The target is uroporphyrin-III methyltransferase.

Target sequence: MIKVKRVYDPPEPDDGLRILVDRLWPRGVKKESAKIDLWLKEVAPSDELRRWFGHDPAKWEEFKARYAEELRGNPAFEELKRLAASGNITLLYAARDRAHNNAVVLKELLEKNT

Starting antibody Fv: VH: EVQLVQSGAEVKKPGASVKVSCKASGYTFTNSLMYWVRQAPGQGLEWIGEIIVYDGSTNFNEKFKSRATLTVDTSTSTAYLELSSLRSEDTAVYYCARGLPGDYWGQGTLVTVSS VL: DIQMTQSPSSLSASVGDRVTITCKASQNIYSLLAWFQQKPGKAPKGLIRSADTLQSGVPSRFSGSGSGTDFTLTISSLQPEDFATYYCQQYFGGTLTFGQGTKVEIK

In silico complex, binder last:
């Protein structure tokens, strides 16, 4: 099971391994109190792609395509596939748009392989 | 219930190969990772490698990479470890385990390498 | 290569004692650490995953803590059935490494 949640949402017992997939640490989240098992920042979109996307839903389909290409051969994405094959995981992100973010793309790509 | 059932004990001469099987039941085999560990008599646990079932991708302990082969047969829900160029130091109990960190284990397969 | 170092290698304790086993990783593994129990002649059994999360069916006297490089398994009140060897295991970064084990003997 692969879940996608905002890092600010409450942890739940069935979240499994909780993995932050943003390049930047989320504002207002303390490391000591966060239930983040792994910060896999190298799986996040490049700074160039993130700035180009700019949270613009009109760019969503192109963002997904460009992000998938960045992930080709990415060691962090291979690690994420390894962990997803091992049990429940939750991909954590900070963006306000719950439908158009990097974690949603990662979930789609991981589910394509199962 | 989830079960991992391994093949029986093997006795081999140095230089031979051994192929240990691990048959899975009670879950969806294709949605999993299987890894292999060995334990020499009186020693600790040593990871050999792992395989992601649906795409066959593997990671290995560098110590075994040149001699170990991991495969799966999805039609029989069975994972295999083959270890070649056996030496006396390869005498151990070999285990399969499902997932990370490993929630279910096979019963173990003793492989004895002696001249 | 991530190396895992357990301490102590063995210990003797009485029923009811608090037992603490430590595990040190050679590099940051975040919280991707597990603890296993193994009794003679049996396969290992998972106790804790993600450094502090108890596996199903494991008694609450077992607990784990730590992150990064330093991790601890605690048995709050040792029971006769806890006589076993305990292993830490890291599962970060495409590799999997066990500590050398800690044998717990009942006095």
């Amino acid at each position: 099971m692969i879940k996608v949640k905002r890092v600010y949402d409450p942890p739940e017992p069935d979240d499994g391994l909780r993995i932050l997939v943003d390049r930047l640490w989320p504002r207002g989240v303390k490391k000591e109190s966060a239930k983040i098992d792994l910060w896999l920042k190298e799986v996040a979109p490049s700074d160039e792609l993130r700035r180009w996307f700019g949270h613009d839903p009109a760019k969503w389909e192109e963002f997904k395509a460009r992000y998938a290409e960045e992930l080709r051969g990415n060691p962090a994405f291979e690690e994420l596939k390894r962990l997803a094959a091992s049990g429940n995981i939750t991909l954590l992100y900070a963006a306000r748009d719950r439908a158009h973010n990097n974690a949603v793309v990662l979930k789609e790509l991981l589910e394509k392989n199962t | 219930e989830v079960q991992l059932v391994q093949s029986g004990a093997e006795v081999k001469k140095p230089g031979a190969s051994v192929k240990v099987s691990c048959k899975a039941s009670g879950y969806t085999f294709t949605n999993s990772l299987m890894y292999w560990v060995r334990q020499a008599p009186g020693q600790g646990l040593e990871w050999i490698g792992e395989i992601i079932v649906y795409d066959g991708s593997t990671n290995f302990n560098e110590k075994f990479k040149s001699r170990a082969t991991l495969t799966v047969d999805t039609s029989t829900s069975t994972a295999y470890l083959e270890l070649s160029s056996l030496r006396s130091e390869d005498t151990a109990v070999y285990y399969c385990a499902r997932g990370l960190p490993g929630d279910y284990w096979g019963q173990g397969t003793l492989v004895t390498v002696s001249s | 290569d991530i190396q895992m170092t357990q301490s102590p290698s063995s210990l003797s304790a009485s029923v009811g004692d608090r037992v603490t086993i430590t595990c040190k990783a050679s590099q940051n593994i975040y919280s991707l650490l597990a603890w296993f129990q193994q009794k003679p002649g049996k396969a290992p059994k998972g106790l804790i995953r993600s450094a502090d999360t108890l596996q199903s069916g494991v008694p609450s006297r077992f607990s784990g803590s730590g992150s990064g490089t330093d991790f601890t398994l605690t048995i709050s009140s040792l029971q006769p059935e806890d006589f076993a060897t305990y292993y830490c295991q890291q599962y970060f970064g495409g590799t999997l490494t066990f500590g050398q084990g800690t044998k717990v003997e009942i006095k």

All structures and effects on binding described here are computed, reflecting how a predictive model judges the interface, and none is measured.

## Mutant 1: H:L100V

The swap H:L100V, in CDR-H3, is predicted to be beneficial. (Each chain is numbered sequentially; H: and L: mark the binder's heavy and light chains, and target residues have no prefix.) Leucine rests against R82 and S86 and hydrogen bonds to S86 through its backbone. Valine gives up only the packing against S86, while H:L33 gains contact with R82 and H:I52 with K81. The shorter side chain may let the heavy chain settle closer to this helix. This mutant becomes the parent sequence.

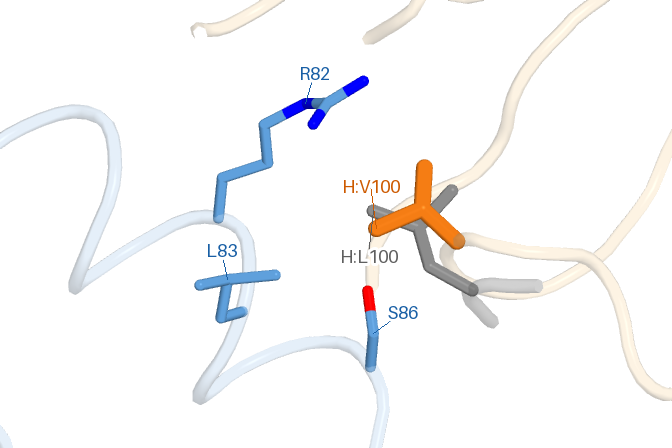
H:L100V beside R82, L83 and S86, with the old side chain in gray, the new one in orange and target residues in blue. In every panel, a dashed line is a polar contact in that particular model; some don't hold up in repeat predictions, and the text doesn't count them.

## Mutant 2: H:E50Q

With H:E50Q in CDR-H2, the design ranks far worse than the parent sequence. Both side chains lie against R82, but the glutamate's salt bridge becomes a hydrogen bond from a neutral amide. The charge pairing seems to matter in this background, and the glutamate stays.

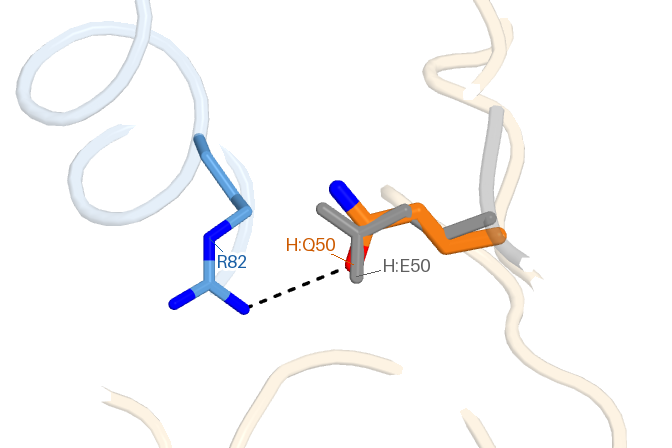
H:E50Q next to target residue R82.

## Mutant 3: H:D55Y

The CDR-H2 mutant H:D55Y is expected to be a weaker binder and is set aside. Aspartate forms a salt bridge with K81, whereas tyrosine only leans on the lysine. Contact with a ring apparently does not make up for the lost charge.

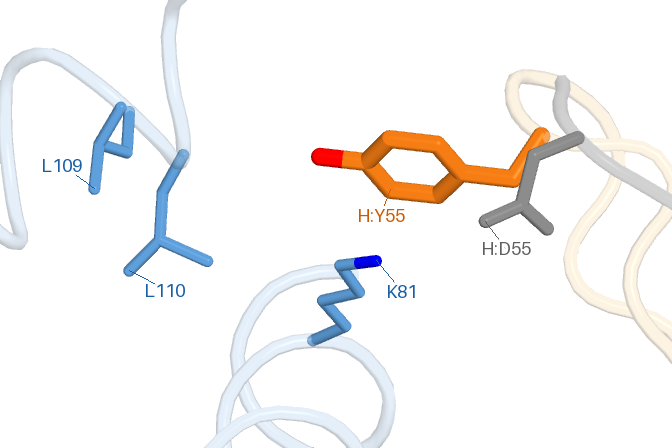
H:D55Y with K81, L109 and L110 of the target.

## Mutant 4: H:D103R/L:G94P

Changing both CDR3 loops with H:D103R/L:G94P is predicted to be deleterious. Position H:103 makes no stable target contact in either form, and proline, like glycine, only grazes E79 and R82. However, the neighbouring L:T95 loses its backbone hydrogen bond to R82. Proline may distort the loop, although its effect cannot be separated from the charge reversal. Neither swap is kept.

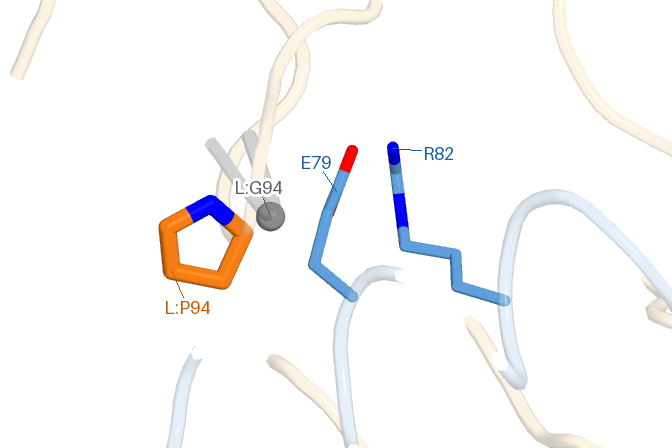
L:G94P near E79 and R82.

## Mutant 5: L:L32A

L:L32A, in CDR-L1, ranks far worse. In the parent sequence the leucine sits against the hydrophobic L38 and L83; with alanine, the binder cannot be placed reliably. A methyl group is probably too small to cover this patch, and leucine is retained.

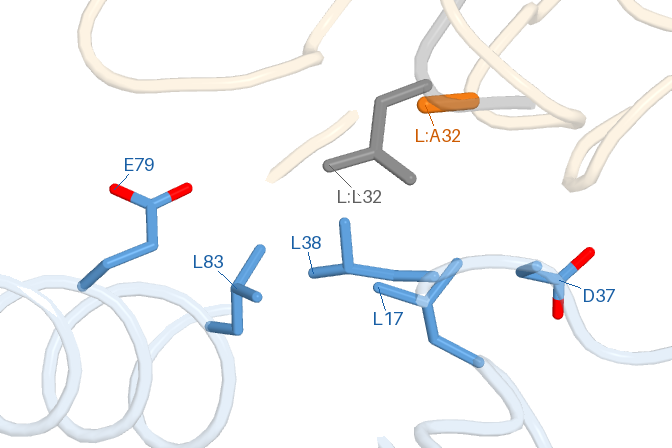
L:L32A among L17, D37, L38, E79 and L83.

## Mutant 6: L:L32Y

At the same position, L:L32Y is predicted to be strongly deleterious and is also dropped. The leucine's contacts with L38 and L83 again give way to an uncertain binding mode. Since both a smaller residue and a bulkier, more polar one fare poorly, the site appears to favor a medium-sized aliphatic side chain.

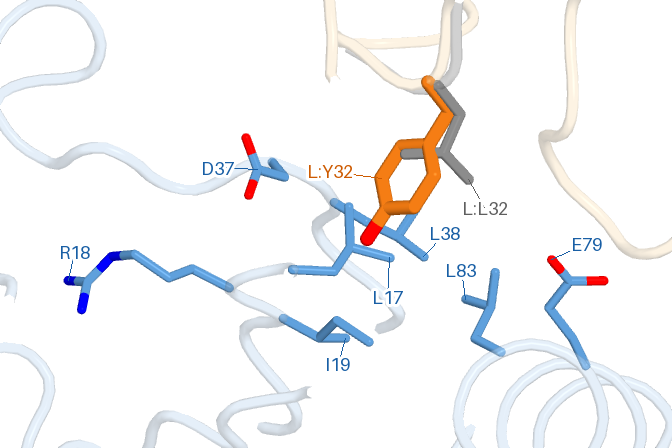
L:L32Y overlaid on the pose of the parent sequence, with target residues including L17, D37, L38 and L83.

## Mutant 7: L:G94L

The CDR-L3 swap L:G94L is expected to give a stronger binder. Where glycine only skims E79 and R82, leucine lies along E78 and E79, and the adjacent L:G93 gains a backbone hydrogen bond to R82. Although glutamates are charged, their methylene groups offer a surface that leucine can cover. These gains seem to outweigh the loss of contact between L:L32 and L83, and the swap joins the parent sequence.

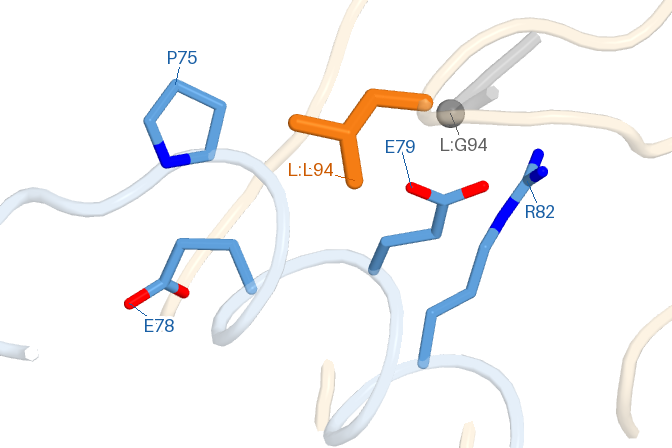
L:G94L alongside P75, E78, E79 and R82.

## Mutant 8: L:L32F/L:Y91F

The double mutant L:L32F/L:Y91F ranks far worse and is not carried forward. In the parent sequence, L:L32 contacts L17 and L38, while L:Y91 in CDR-L3 meets L83 and hydrogen bonds to R82 through its backbone. The mutant yields no dependable pose for comparison. The earlier sensitivity of L:32 makes that swap the likelier cause, but the pair does not isolate it.

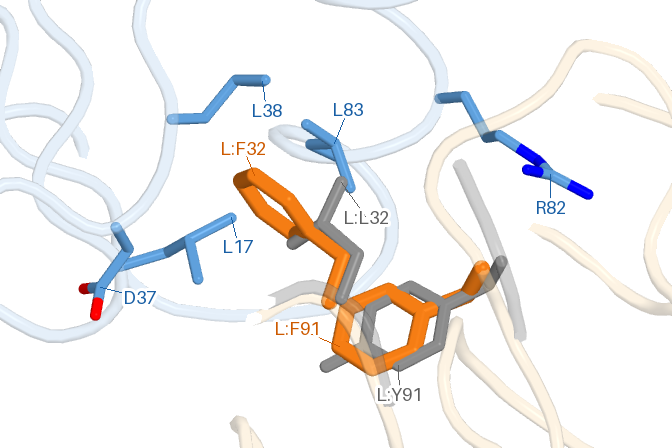
L:L32F/L:Y91F superimposed on the pose of the parent sequence, with L17, D37, L38, R82 and L83.

## Mutant 9: H:E50Q

Applied to the parent sequence that now carries L:G94L, H:E50Q is predicted to be neutral. As before, a hydrogen bond replaces the salt bridge to R82 and the packing remains, so the local contacts do not explain why the large penalty disappears. Possibly the added CDR-L3 contacts make the charge pair dispensable. The parent sequence is unchanged.

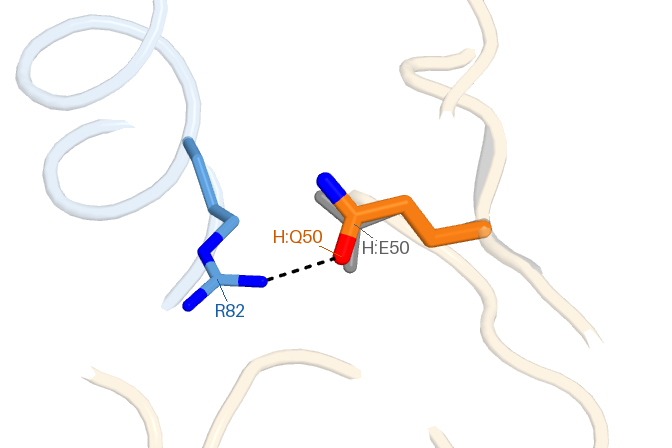
H:E50Q and the target's R82.

## Mutant 10: H:S32D/H:D55R

A much weaker binder is expected from H:S32D/H:D55R. Beforehand, H:S32 in CDR-H1 lightly brushes A85 and H:D55 pairs with K81; afterwards, the model finds no trustworthy arrangement of the complex. Arginine would plausibly repel K81, although the new aspartate may also contribute. Both swaps are discarded.

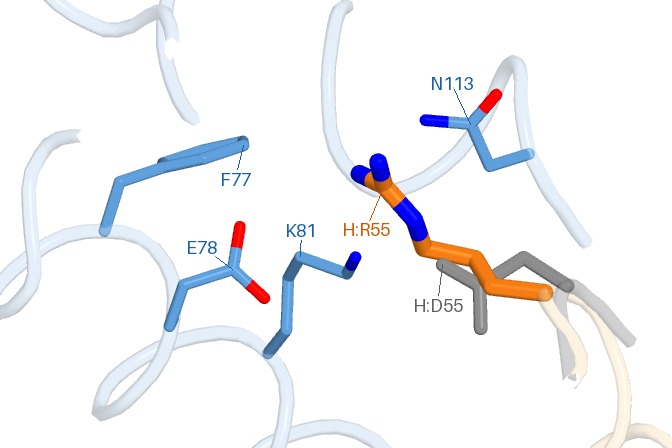
H:D55R placed on the pose of the parent sequence, near F77, E78, K81 and N113.

## Mutant 11: L:F92W

L:F92W, in CDR-L3, ranks worse. Phenylalanine contacts L38, and tryptophan extends this to L40 and E79, while L:L94 gains a backbone hydrogen bond to E79 and contact with R82. In exchange, CDR-L1 loses the contacts of L:Y30 with W39 and L:L32 with L38, along with the backbone hydrogen bond between L:S31 and D37. The larger ring seems to gain surface by unseating the neighbouring loop, and phenylalanine stays.

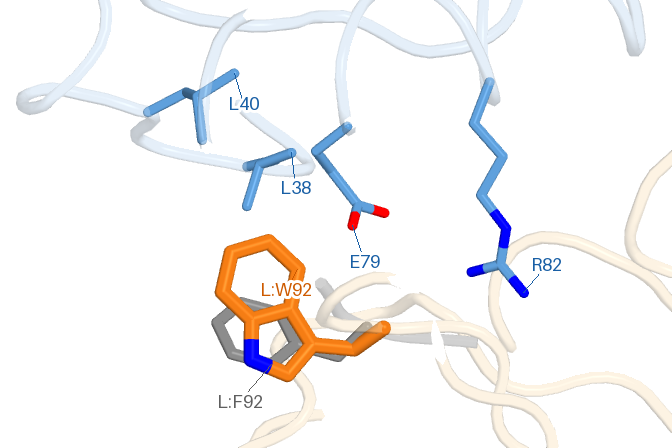
L:F92W with L38, L40, E79 and R82.

## Mutant 12: H:S32D/H:E50Y

The combination H:S32D/H:E50Y is predicted to be strongly deleterious and is not adopted. Neither new residue holds a stable contact, so the serine's slight touch on A85 and the glutamate's salt bridge and packing with R82 all vanish. The binder shifts, H:L33 loses its backbone hydrogen bond with A85, and H:V100 leaves R82. Because glutamine is tolerated in this background, tyrosine's bulk is a likelier problem than its lack of charge, though H:S32D could also be responsible.

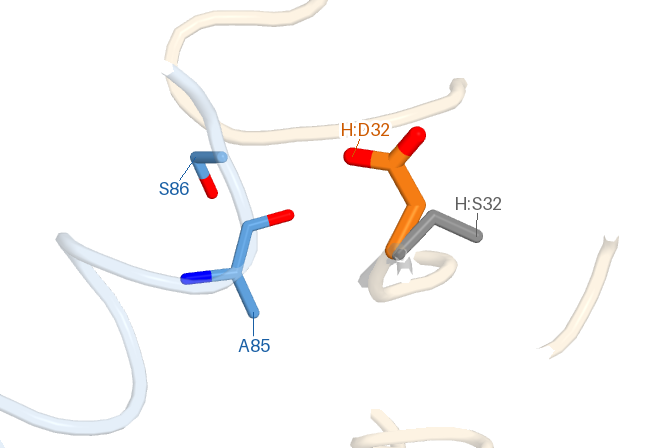
H:S32D beside A85 and S86.

## Mutant 13: H:N31D/H:S57P

H:N31D/H:S57P, spanning CDR-H1 and CDR-H2, ranks far worse. Both original residues are peripheral: H:N31 grazes A85 and T114, and H:S57 grazes E78 and K81. Aspartate keeps only the touch on A85, and proline has no lasting contact. Although L:L32 regains L83, the salt bridge between H:D55 and K81 is lost, perhaps because proline reshapes CDR-H2. The swaps are not tested separately, and neither is kept.

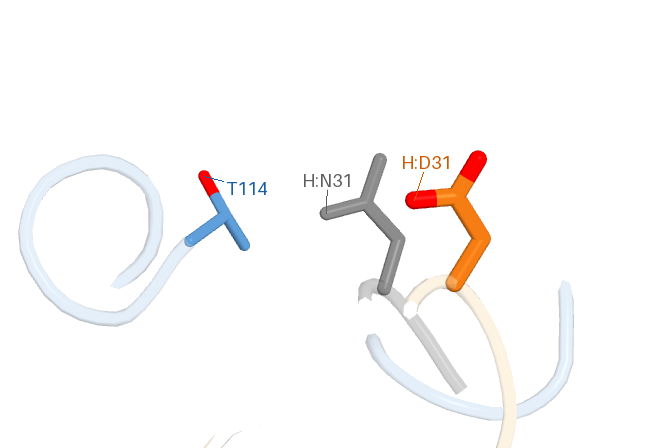
H:N31D near target residue T114.

## Mutant 14: H:E50Q/L:Y91F

The mutant H:E50Q/L:Y91F ranks better and becomes the parent sequence. Glutamine again trades the salt bridge to R82 for a hydrogen bond. Phenylalanine preserves the tyrosine's backbone hydrogen bond to R82 and its contact with L83, while L:L32 loses L17. Since H:E50Q alone is neutral in this background, the gain points to L:Y91F, at least in the company of H:Q50. The contacts show no clear reason, but a ring without a hydroxyl may better suit the nonpolar surroundings of L83.

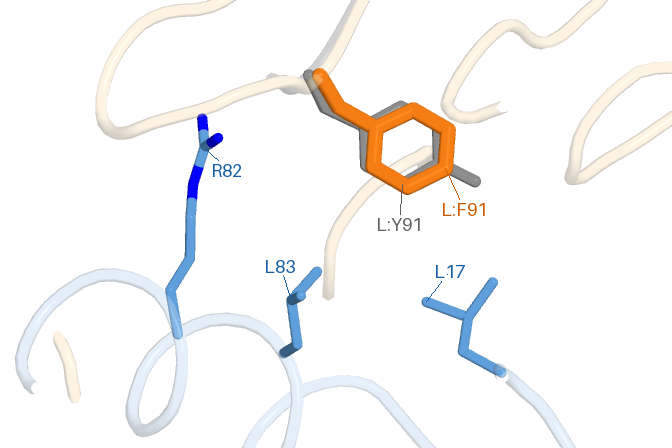
L:Y91F with L17, R82 and L83.

## Mutant 15: L:L96D

In CDR-L3, L:L96D is expected to weaken binding. Leucine scarcely reaches R82, whereas aspartate forms a salt bridge with it, and H:I52 also gains contact there. Yet L:T95 loses its backbone hydrogen bond to R82, and H:L33 loses both its hydrogen bond and its packing with A85. The new charge may draw R82 out of an arrangement that serves the wider interface. Leucine is retained.

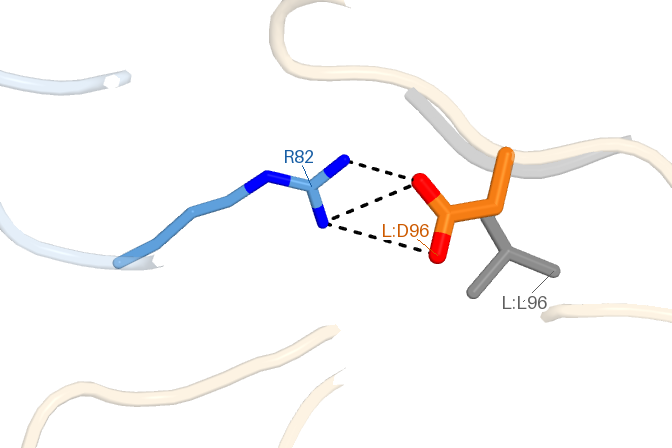
L:L96D next to R82.

## Mutant 16: L:F91M

The prediction for L:F91M is strongly deleterious. Methionine keeps the backbone hydrogen bond to R82 but not the ring's contact with L83. Across the interface, H:L33 detaches from A85 and H:Q50 loses its hydrogen bond to R82. New contacts of L:L32 with L17 and L:L94 with P75 evidently do not compensate. The rigid ring, which stays, may help position both chains on the helix.

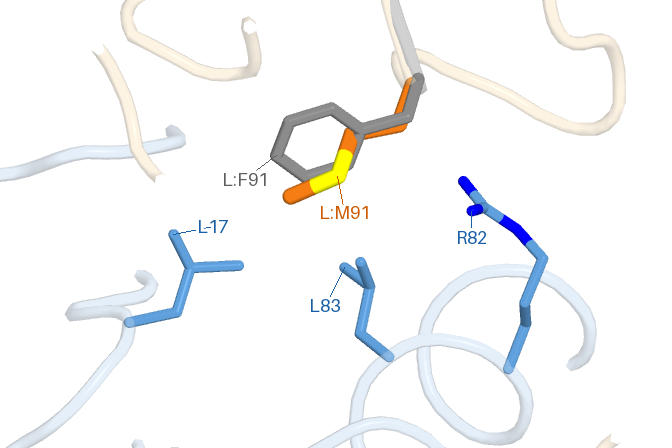
L:F91M beside L17, R82 and L83.

## Mutant 17: H:S32G

H:S32G ranks about level with the parent sequence. Serine and glycine each make only glancing contact with A85, which suggests that the serine side chain contributes little. The swap is not taken up.

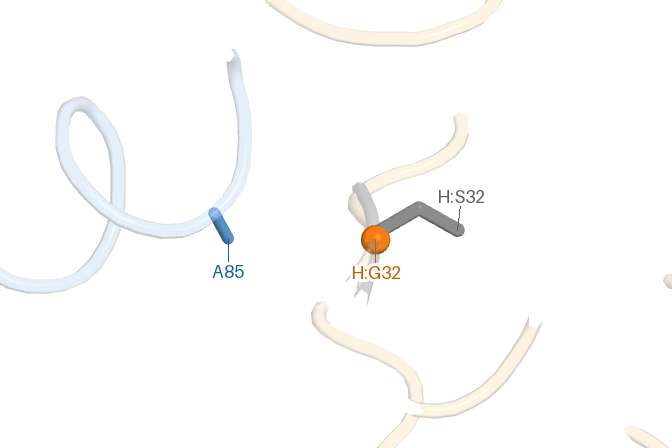
H:S32G near A85.

## The final design and the target's preferences

The best design overall is mutant 14, which carries H:E50Q/H:L100V/L:Y91F/L:G94L. It ranks far better than the starting antibody, and its interface is predicted with confidence.

Final sequence: VH: EVQLVQSGAEVKKPGASVKVSCKASGYTFTNSLMYWVRQAPGQGLEWIGQIIVYDGSTNFNEKFKSRATLTVDTSTSTAYLELSSLRSEDTAVYYCARGVPGDYWGQGTLVTVSS VL: DIQMTQSPSSLSASVGDRVTITCKASQNIYSLLAWFQQKPGKAPKGLIRSADTLQSGVPSRFSGSGSGTDFTLTISSLQPEDFATYYCQQFFGLTLTFGQGTKVEIK

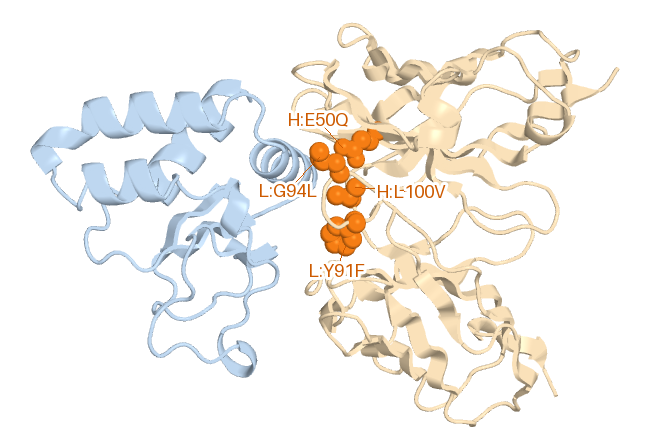
The final complex, with the target in pale blue, the binder in pale orange and side chains that differ from the start as orange spheres.

The predictions favor a binder that grips the target helix from E78 to S86, with R82 at the centre. Backbone hydrogen bonds carry much of this interface: L:F91, L:G93 and L:T95 to R82, L:G93 to E79, H:L33 to A85 and H:V100 to S86. Around them, the preferred side chains are a compact valine at H:100, a leucine at L:94 to cover E78 and E79, a phenyl ring at L:91 against L83, and an acid at H:55 for K81. Position H:50 needs a polar partner for R82, with glutamine matching glutamate only in backgrounds containing L:L94. On the loop from D37 to W39, held by L:Y30, L:S31, L:L32 and L:F92, the predictions favor keeping leucine at L:32 and phenylalanine at L:92.

They disfavor shrinking or enlarging L:32, removing the acid at H:55 and replacing the ring at L:91 with a flexible chain. Prolines in the contact loops, aspartate at H:32 and tyrosine at H:50 are also suspect, although they appear only in double mutants. Even added packing or a new salt bridge is best avoided when it comes at the cost of the backbone hydrogen bonds to D37, R82 or A85.